Fitting a nanobody to a bacterial HEPN domain protein

The surface this nanobody covers on its target, a bacterial HEPN domain-containing protein, consists of several helices and their neighbouring loops, with hydrophobic side chains lying among polar and charged ones. Every structure here is a computed model, and every gain, loss or tie in binding is likewise calculated rather than measured.

Target sequence: MNEEAVSIWIRRAENDLKIGKDELGTEDPATDAVCFHMQQCVEKYLKAFLVFHGKEFPHSHDIALLVSLCPNIDPEFARLTEWGVDALTDYSVEEAKRAVELAEEVRGFVRKKLAQGGFALP

Starting nanobody: QVQLQESGGGLVQAGGSLRLSCAASGSISSISTMGWYRQAPGKEREFVAGIDSDGNTVYADSVKGRFTISRDNAKNTVYLQMNSLKPEDTAVYYCAVYQKRLVGGRVLPLFFRLYWGQGTQVTVSS

In silico complex, binder last:
């Protein structure tokens, strides 16, 4: 268990979550920036999960590649591979809100699994 | 819409080799990660191997060192070279393709569409 590395990924993910949620709450949000930071948040939480389980992962920003290994570690992750079914056509405020919802779902799920595995969440 | 055509499955003796291919066609812009899953009778589908557009790979522990994933980006085709096959590798193998959304030349948002092939049977006899 590499608790320091897991903590670093989580802290970085939390920074991305904060930045995106703060921007979404402004009067004229940069919705593309919100979506970018939610993608970064999700990526970092998935990397935290993989590191916690001692898995090597490539230097990849492709969430699909990172998510694909997770269900073999914990089958409940299979529902995350079903994301992205709905088609969105632009960077609307609705798309940005949806991105925050998905990032928070991943956050909640990963934090639950880390706690169940004995990791002391910050 | 993305159409996937798998080939290369069949019956092989334990210790043998097979090479699976999967060609993507149709609306193939923004395809990023391509991969292989398998489903044995009475079991849930499991991830086997994946490769992103930059060539980064991930393997399930059960196949690491025996299987090799590769892709030809010009042909939008992913391959799975399966060596040292065991009876427990017997399954239907499914090609999977993830398509990312591009807006204004940027990769956003978190959403991707996952497309599945029809599956190809691999049977490894003792």
């Amino acid at each position: 268990m590499n608790e320091e590395a897991v903590s670093i990924w989580i802290r970085r993910a939390e920074n991305d979550l904060k930045i995106g949620k703060d921007e979404l709450g402004t009067e004229d949000p940069a919705t593309d920036a919100v979506c970018f930071h939610m993608q970064q948040c999700v990526e970092k939480y998935l990397k935290a999960f993989l590191v916690f389980h001692g898995k090597e992962f490539p230097h990849s920003h492709d969430i699909a590649l990172l998510v694909s290994l997770c269900p073999n570690i914990d089958p409940e992750f299979a529902r995350l591979t079903e994301w992205g079914v709905d088609a969105l056509t632009d960077y609307s405020v609705e798309e940005a809100k949806r991105a925050v919802e998905l990032a928070e779902e991943v956050r909640g799920f990963v934090r639950k699994k880390l706690a169940q595995g004995g990791f002391a969440l910050p | 819409q993305v159409q996937l055509q798998e080939s290369g499955g069949g019956l092989v003796q334990a210790g043998g080799s097979l090479r699976l291919s999967c060609a993507a066609s149709g609306s193939i812009s923004s395809i990023s990660t391509m991969g292989w899953y398998r489903q044995a009778p009475g079991k849930e589908r499991e991830f086997v191997a994946g490769i992103d557009s930059d060539g980064n790979t991930v393997y399930a522990d059960s196949v690491k060192g025996r299987f090799t994933i590769s892709r030809d980006n010009a042909k939008n085709t992913v391959y799975l070279q399966m060596n040292s096959l065991k009876p427990e590798d017997t399954a239907v193998y499914y090609c999977a393709v993830y398509q990312k959304r591009l807006v204004g030349g940027r990769v956003l948002p978190l959403f991707f569409r996952l497309y599945w092939g029809q599956g190809t049977q691999v049977t490894v006899s003792s």

Numbering runs sequentially along each chain and follows no antibody scheme. All mutations are in the binder, and each step is compared with the working design, the best so far.

Q: Step 1 is Y98->S + P109->T, both in CDR3. Y98 rests against target A64, and P109 only grazes target Q39. What happens to binding?

A: Computed binding goes up, and this becomes the working design. S98 hardly meets the target, but T109 hydrogen-bonds through its backbone to target Q39, bonds to the backbone of H61 and I63, and lies against D62. Threonine offers a hydroxyl and a backbone NH that proline lacks, which may explain the gain, though neither mutation is tested alone.

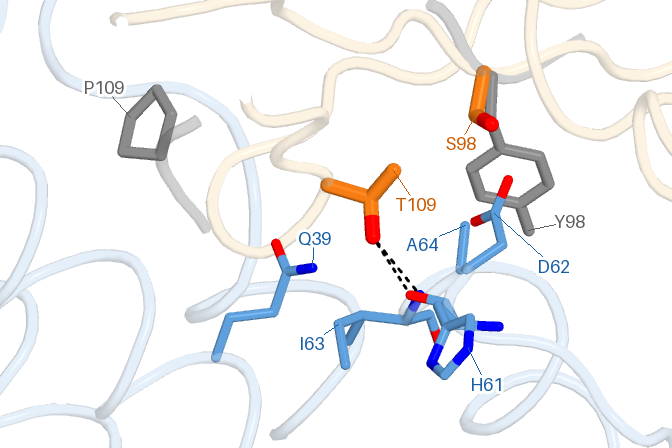
Y98->S + P109->T near target Q39 and H61 to A64, with the old binder laid onto the new pose, old side chains gray, new ones orange and target residues blue. In every panel, a dashed line is a polar contact in that particular model; only those that persist from model to model count as bonds in the text.

Q: Step 2 tries L108->Q + F112->L in CDR3. L108 touches target C35, F36, Q39 and Y91; F112 touches target I63, A64 and G84, sharing a backbone hydrogen bond with G84. How does the pair fare?

A: It is expected to be a much weaker binder and is dropped. Q108 keeps only target Y91, and L112 only A64. A polar amide and a smaller side chain probably leave this largely hydrophobic surface poorly covered.

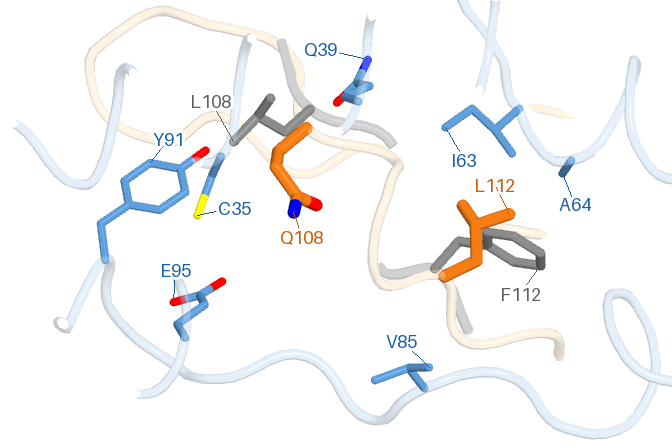
L108->Q + F112->L with target C35, Q39, I63, A64 and Y91.

Q: Step 3 makes R101->T + L110->Q in CDR3. R101 forms a salt bridge with target E95, bonds to the L88 backbone and touches Y91. L110 nestles among target M38, Q39, V42, A99 and L102, its backbone bonded to Q39. What follows?

A: Computed binding falls sharply, so the working design stands. T101 retains only target Y91, while Q110 leaves the pocket and just brushes A87 and T89. Burying an amide among hydrophobic residues is likely costly, and the lost salt bridge may add to the damage.

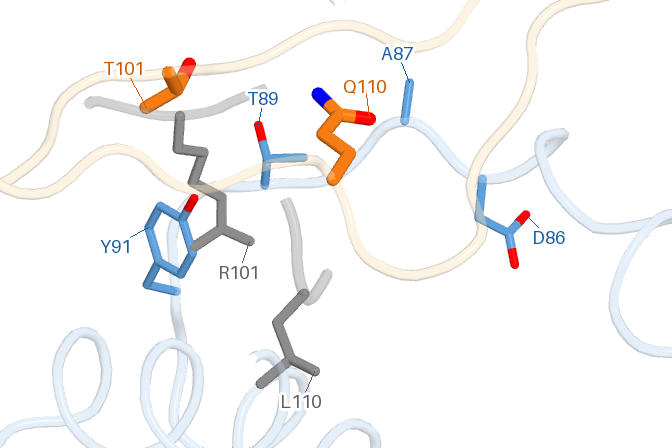
R101->T + L110->Q near target A87, T89 and Y91, with the old binder laid onto the new pose.

Q: Step 4 combines V58->W in CDR2 with T109->L. V58 contacts target P58, L65 and L69, and T109 hydrogen-bonds to target Q39, H61 and I63. Which way does binding move?

A: Computed binding goes far down, and both mutations are discarded. W58 reaches target E56 and F57 but loses L65. L109 still touches target D62 but makes none of threonine's hydrogen bonds. Their loss is a plausible cause, although tryptophan's bulk may contribute.

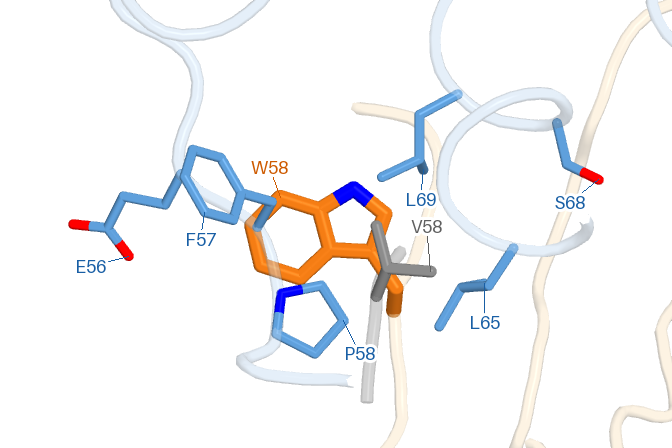
V58->W with target E56, F57, P58, L65 and L69.

Q: In step 5, the CDR3 mutations are R106->V + T109->D. R106 leans on target F36, and T109 sits beside target D62 while bonding to Q39, H61 and I63. What is the result?

A: The variant is expected to be a weaker binder and is not kept. V106 merely skims target Y91. D109 preserves the bonds to target Q39 and I63, but loses H61 and puts a negative charge near D62. Repulsion between the carboxylates is a likely reason.

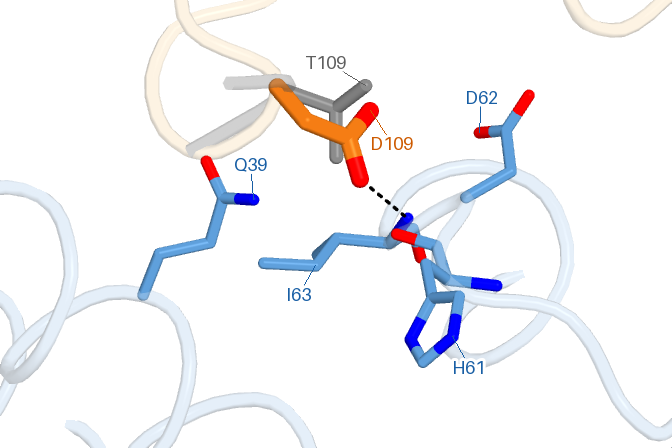
T109->D with target Q39, H61, D62 and I63.

Q: Step 6 pairs D52->Y in CDR2 with T109->V. D52 hydrogen-bonds to target S60 and touches L65, while T109 has its bonds to target Q39, H61 and I63. What do the models say?

A: Computed binding drops steeply, and the pair is rejected. The binder cannot be placed reliably, so there are no new contacts to read. Valine has threonine's shape without its hydroxyl, which could matter, but so could the large ring at binder position 52.

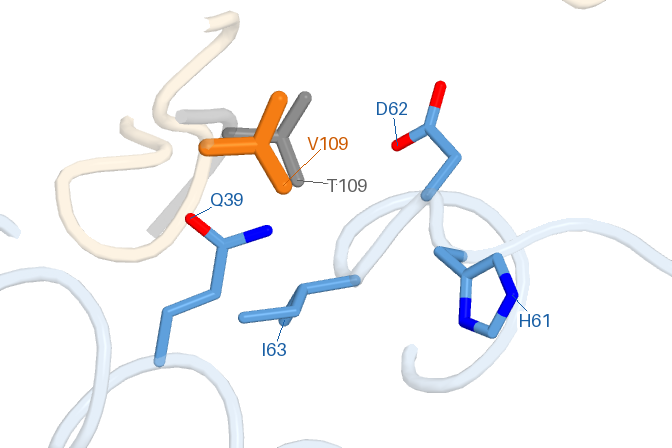
T109->V with target Q39, H61, D62 and I63.

Q: Step 7 introduces R106->I + T109->V. R106 lies against target F36, and T109 bonds to target Q39 and the loop around D62. How does this compare?

A: A far weaker binder is expected, and the working design stays. Again the models give no trustworthy arrangement. T109->V is common to this step and the previous one, which points toward the missing hydroxyl without proving it responsible.

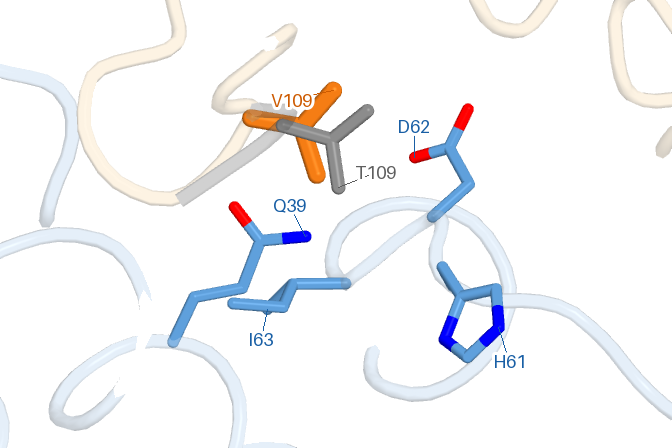
T109->V beside target Q39 and H61 to I63.

Q: Step 8 is D52->L + R106->M. D52 bonds to target S60 and meets L65, and R106 contacts target F36. What changes?

A: Computed binding goes down, so neither is retained. M106 still meets target F36. L52 touches target P58 and L65 but cannot bond to S60, and binder T33 and N56 lose hydrogen bonds to target D62 and H59. The aspartate may help organise this polar patch.

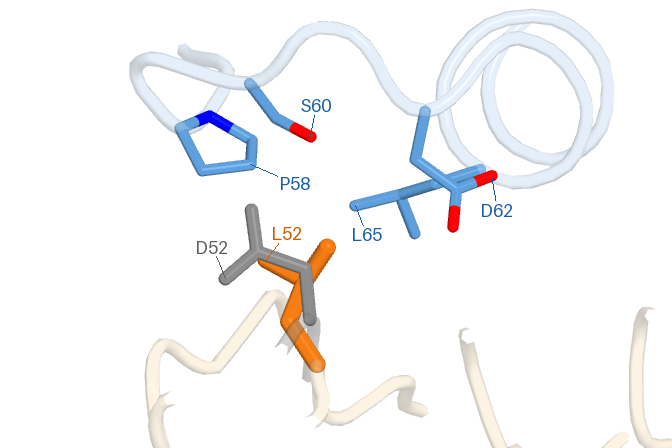
D52->L with target P58, S60, D62 and L65.

Q: Step 9 tests R106->T + L110->M. R106 touches target F36, and L110 occupies the target pocket of M38, Q39, V42, A99 and L102. What is the effect?

A: Computed binding is about the same, and the working design is left alone. T106 keeps target F36, and M110 keeps the backbone bond to Q39 and the pocket contacts except V42. Methionine, hydrophobic and similar in size, seems an adequate substitute for leucine.

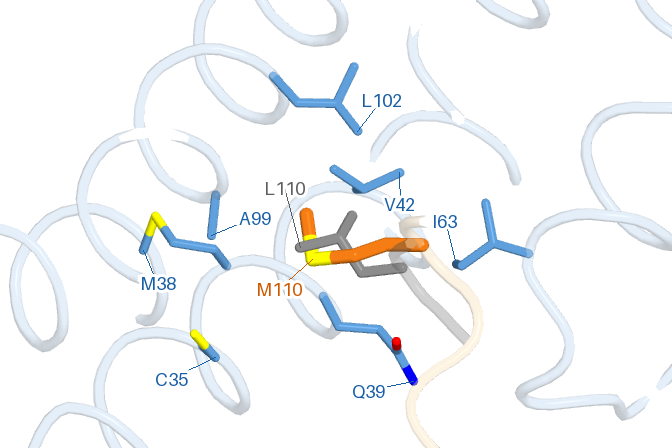
L110->M among target M38, Q39, V42, A99 and L102.

Q: Step 10 brings together V58->L + R106->V. V58 lies against target P58, L65 and L69, and R106 against target F36. Where does binding go?

A: This is expected to be a stronger binder, and both mutations join the working design. L58 contacts only target L65, and V106 scarcely reaches F36, so the contacts do not explain the gain. Since R106->V also appears in step 5, the loss there more probably comes from T109->D.

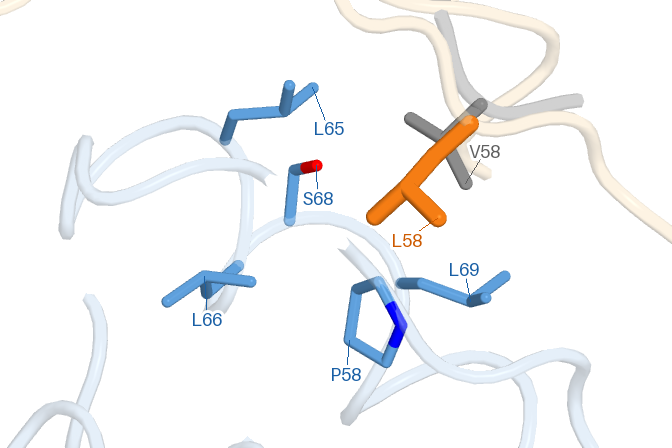
V58->L with target P58, L65, S68 and L69.

Q: Step 11 makes T33->S in CDR1 + L114->M in CDR3. T33 bonds to target D62 through both backbone and side chain, and touches L65. L114 has no lasting target contact. What happens?

A: Computed binding holds roughly level, and the pair is not adopted. S33 keeps only the backbone bond to target D62, while M114 grazes A64. Framework residues Y37 and F47 gain contacts with target S68 and L65, perhaps offsetting the losses.

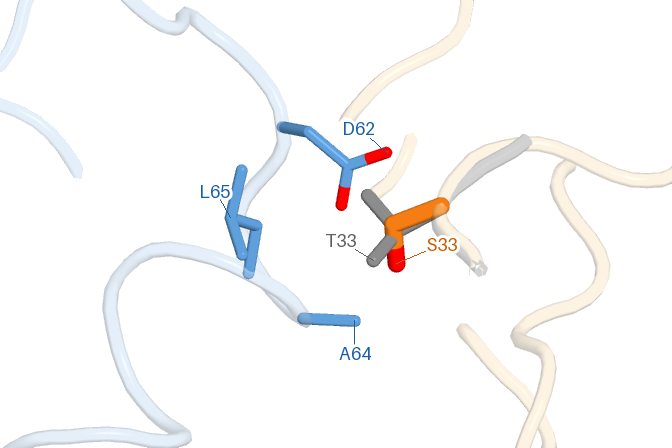
T33->S with target D62, A64 and L65.

Q: Step 12 tries L108->W + F112->L. In the working design, L108 touches target C35, Q39 and Y91, and F112 touches target I63, A64 and V67. How does the variant do?

A: It is expected to be a weaker binder and is set aside. W108 gains target M38 and A99 but loses Y91, and L112 only brushes W83. Binder F111 also loses target R98 and A99. Tryptophan may crowd its neighbours, though F112->L, shared with step 2, is equally suspect.

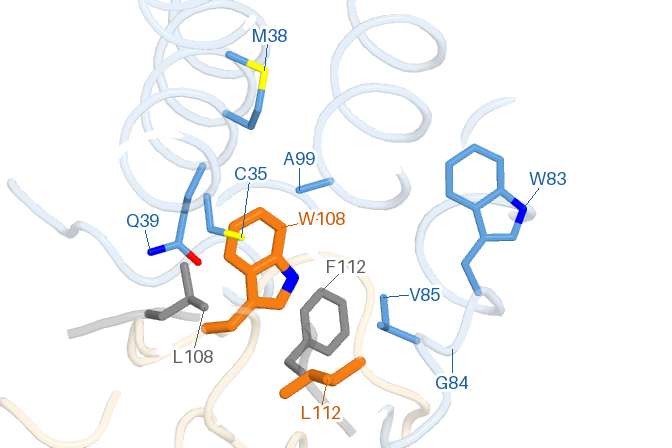
L108->W + F112->L with target C35, M38, Q39, W83 and A99.

Q: Step 13 is F112->Y + L114->R. F112 rests on target I63, A64 and V67, while L114 makes no consistent contact. What comes of it?

A: Computed binding is essentially unchanged, so the working design remains. Y112 keeps target A64 and bonds to the backbone of T81 and V85. R114 bonds to target S68 and the A64 backbone. These new bonds may only repay the lost packing and the cost of shedding water.

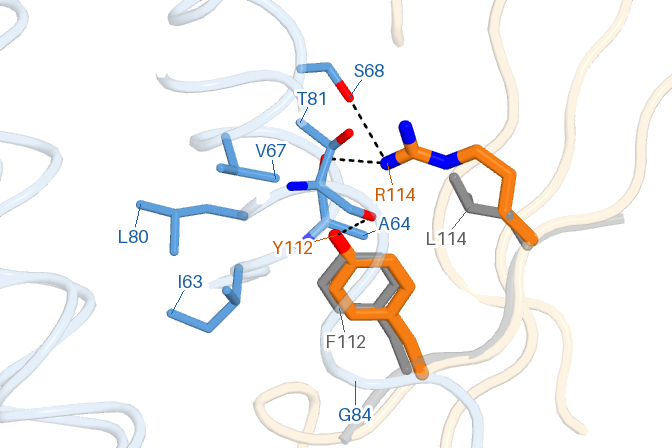
F112->Y + L114->R with target I63, A64, V67, S68 and T81.

Q: Step 14 combines L110->V + L114->E. L110 now contacts target M38, Q39, V42, W83, A99 and L102, with its backbone bonded to Q39; L114 has no regular partner. What is the outcome?

A: Computed binding goes down, and the pair is dropped. V110 touches only target Q39 and L102 and loses the backbone bond, while E114 skims T81. Valine is probably too short to fill the pocket, although the added charge could also count.

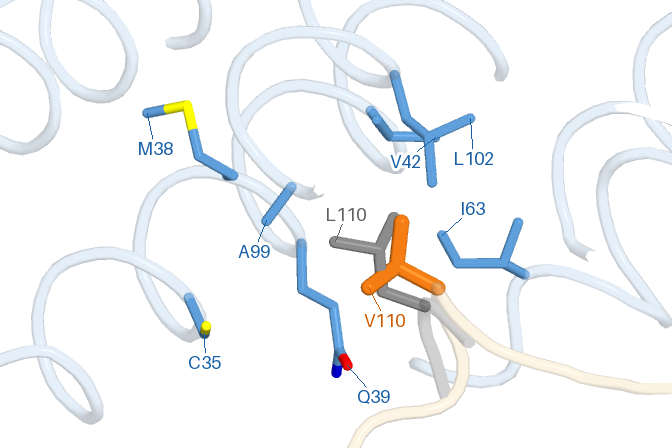
L110->V among target M38, Q39, V42, A99 and L102.

Q: Step 15 makes I51->F in CDR2 + R113->V in CDR3. I51 only grazes target L65, and R113 only grazes target G84. How does binding respond?

A: A weaker binder is expected, so neither is carried forward. F51 remains marginal to target L65, V113 settles against G84, and binder T33 loses its side-chain bond to target D62. These small shifts offer no clear explanation.

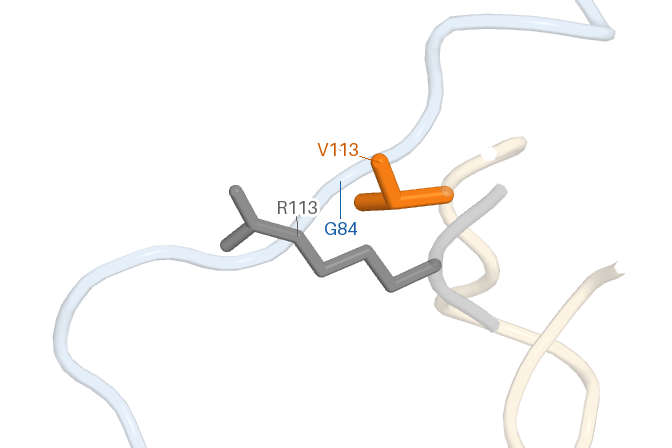
R113->V beside target G84.

The best design overall comes from step 10 and carries V58->L + Y98->S + R106->V + P109->T. It is expected to be a much stronger binder than the start, and its interface is modelled with confidence.

Final nanobody: QVQLQESGGGLVQAGGSLRLSCAASGSISSISTMGWYRQAPGKEREFVAGIDSDGNTLYADSVKGRFTISRDNAKNTVYLQMNSLKPEDTAVYYCAVSQKRLVGGVVLTLFFRLYWGQGTQVTVSS

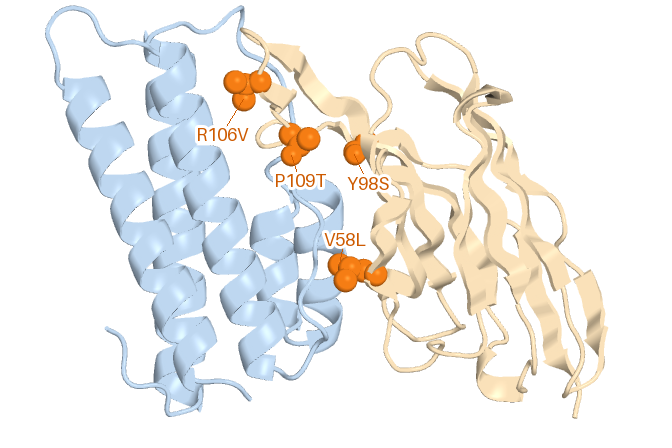
The whole final complex, with the target pale blue, the binder pale orange and the side chains that differ from the start as orange spheres.

The predictions favor a hydrophobic CDR3 held by well-placed polar groups, though paired mutations make each position's share an inference. Binder position 110 suits leucine or methionine in the pocket of target M38, Q39, A99 and L102. Beside it, the models favor leucine at 108 and an aromatic ring at 112, while the untested F111 covers target E95, R98, A99 and L102. Threonine is favored at 109, bonding to target Q39 and the backbone near D62.

Around this core, the favored design keeps binder R101 paired with target E95, D52 bonded to target S60, S32 and T33 bonded to target D62, and L58 against target L65. In the framework, F47 lies on target S68 and L69, and D61 pairs with target K55. Binder positions 106 and 114 appear more forgiving. The predictions argue against a short or polar residue at 110, an acid or a purely hydrophobic side chain at 109, leucine at 112, and probably bulky rings at 52, 58 and 108.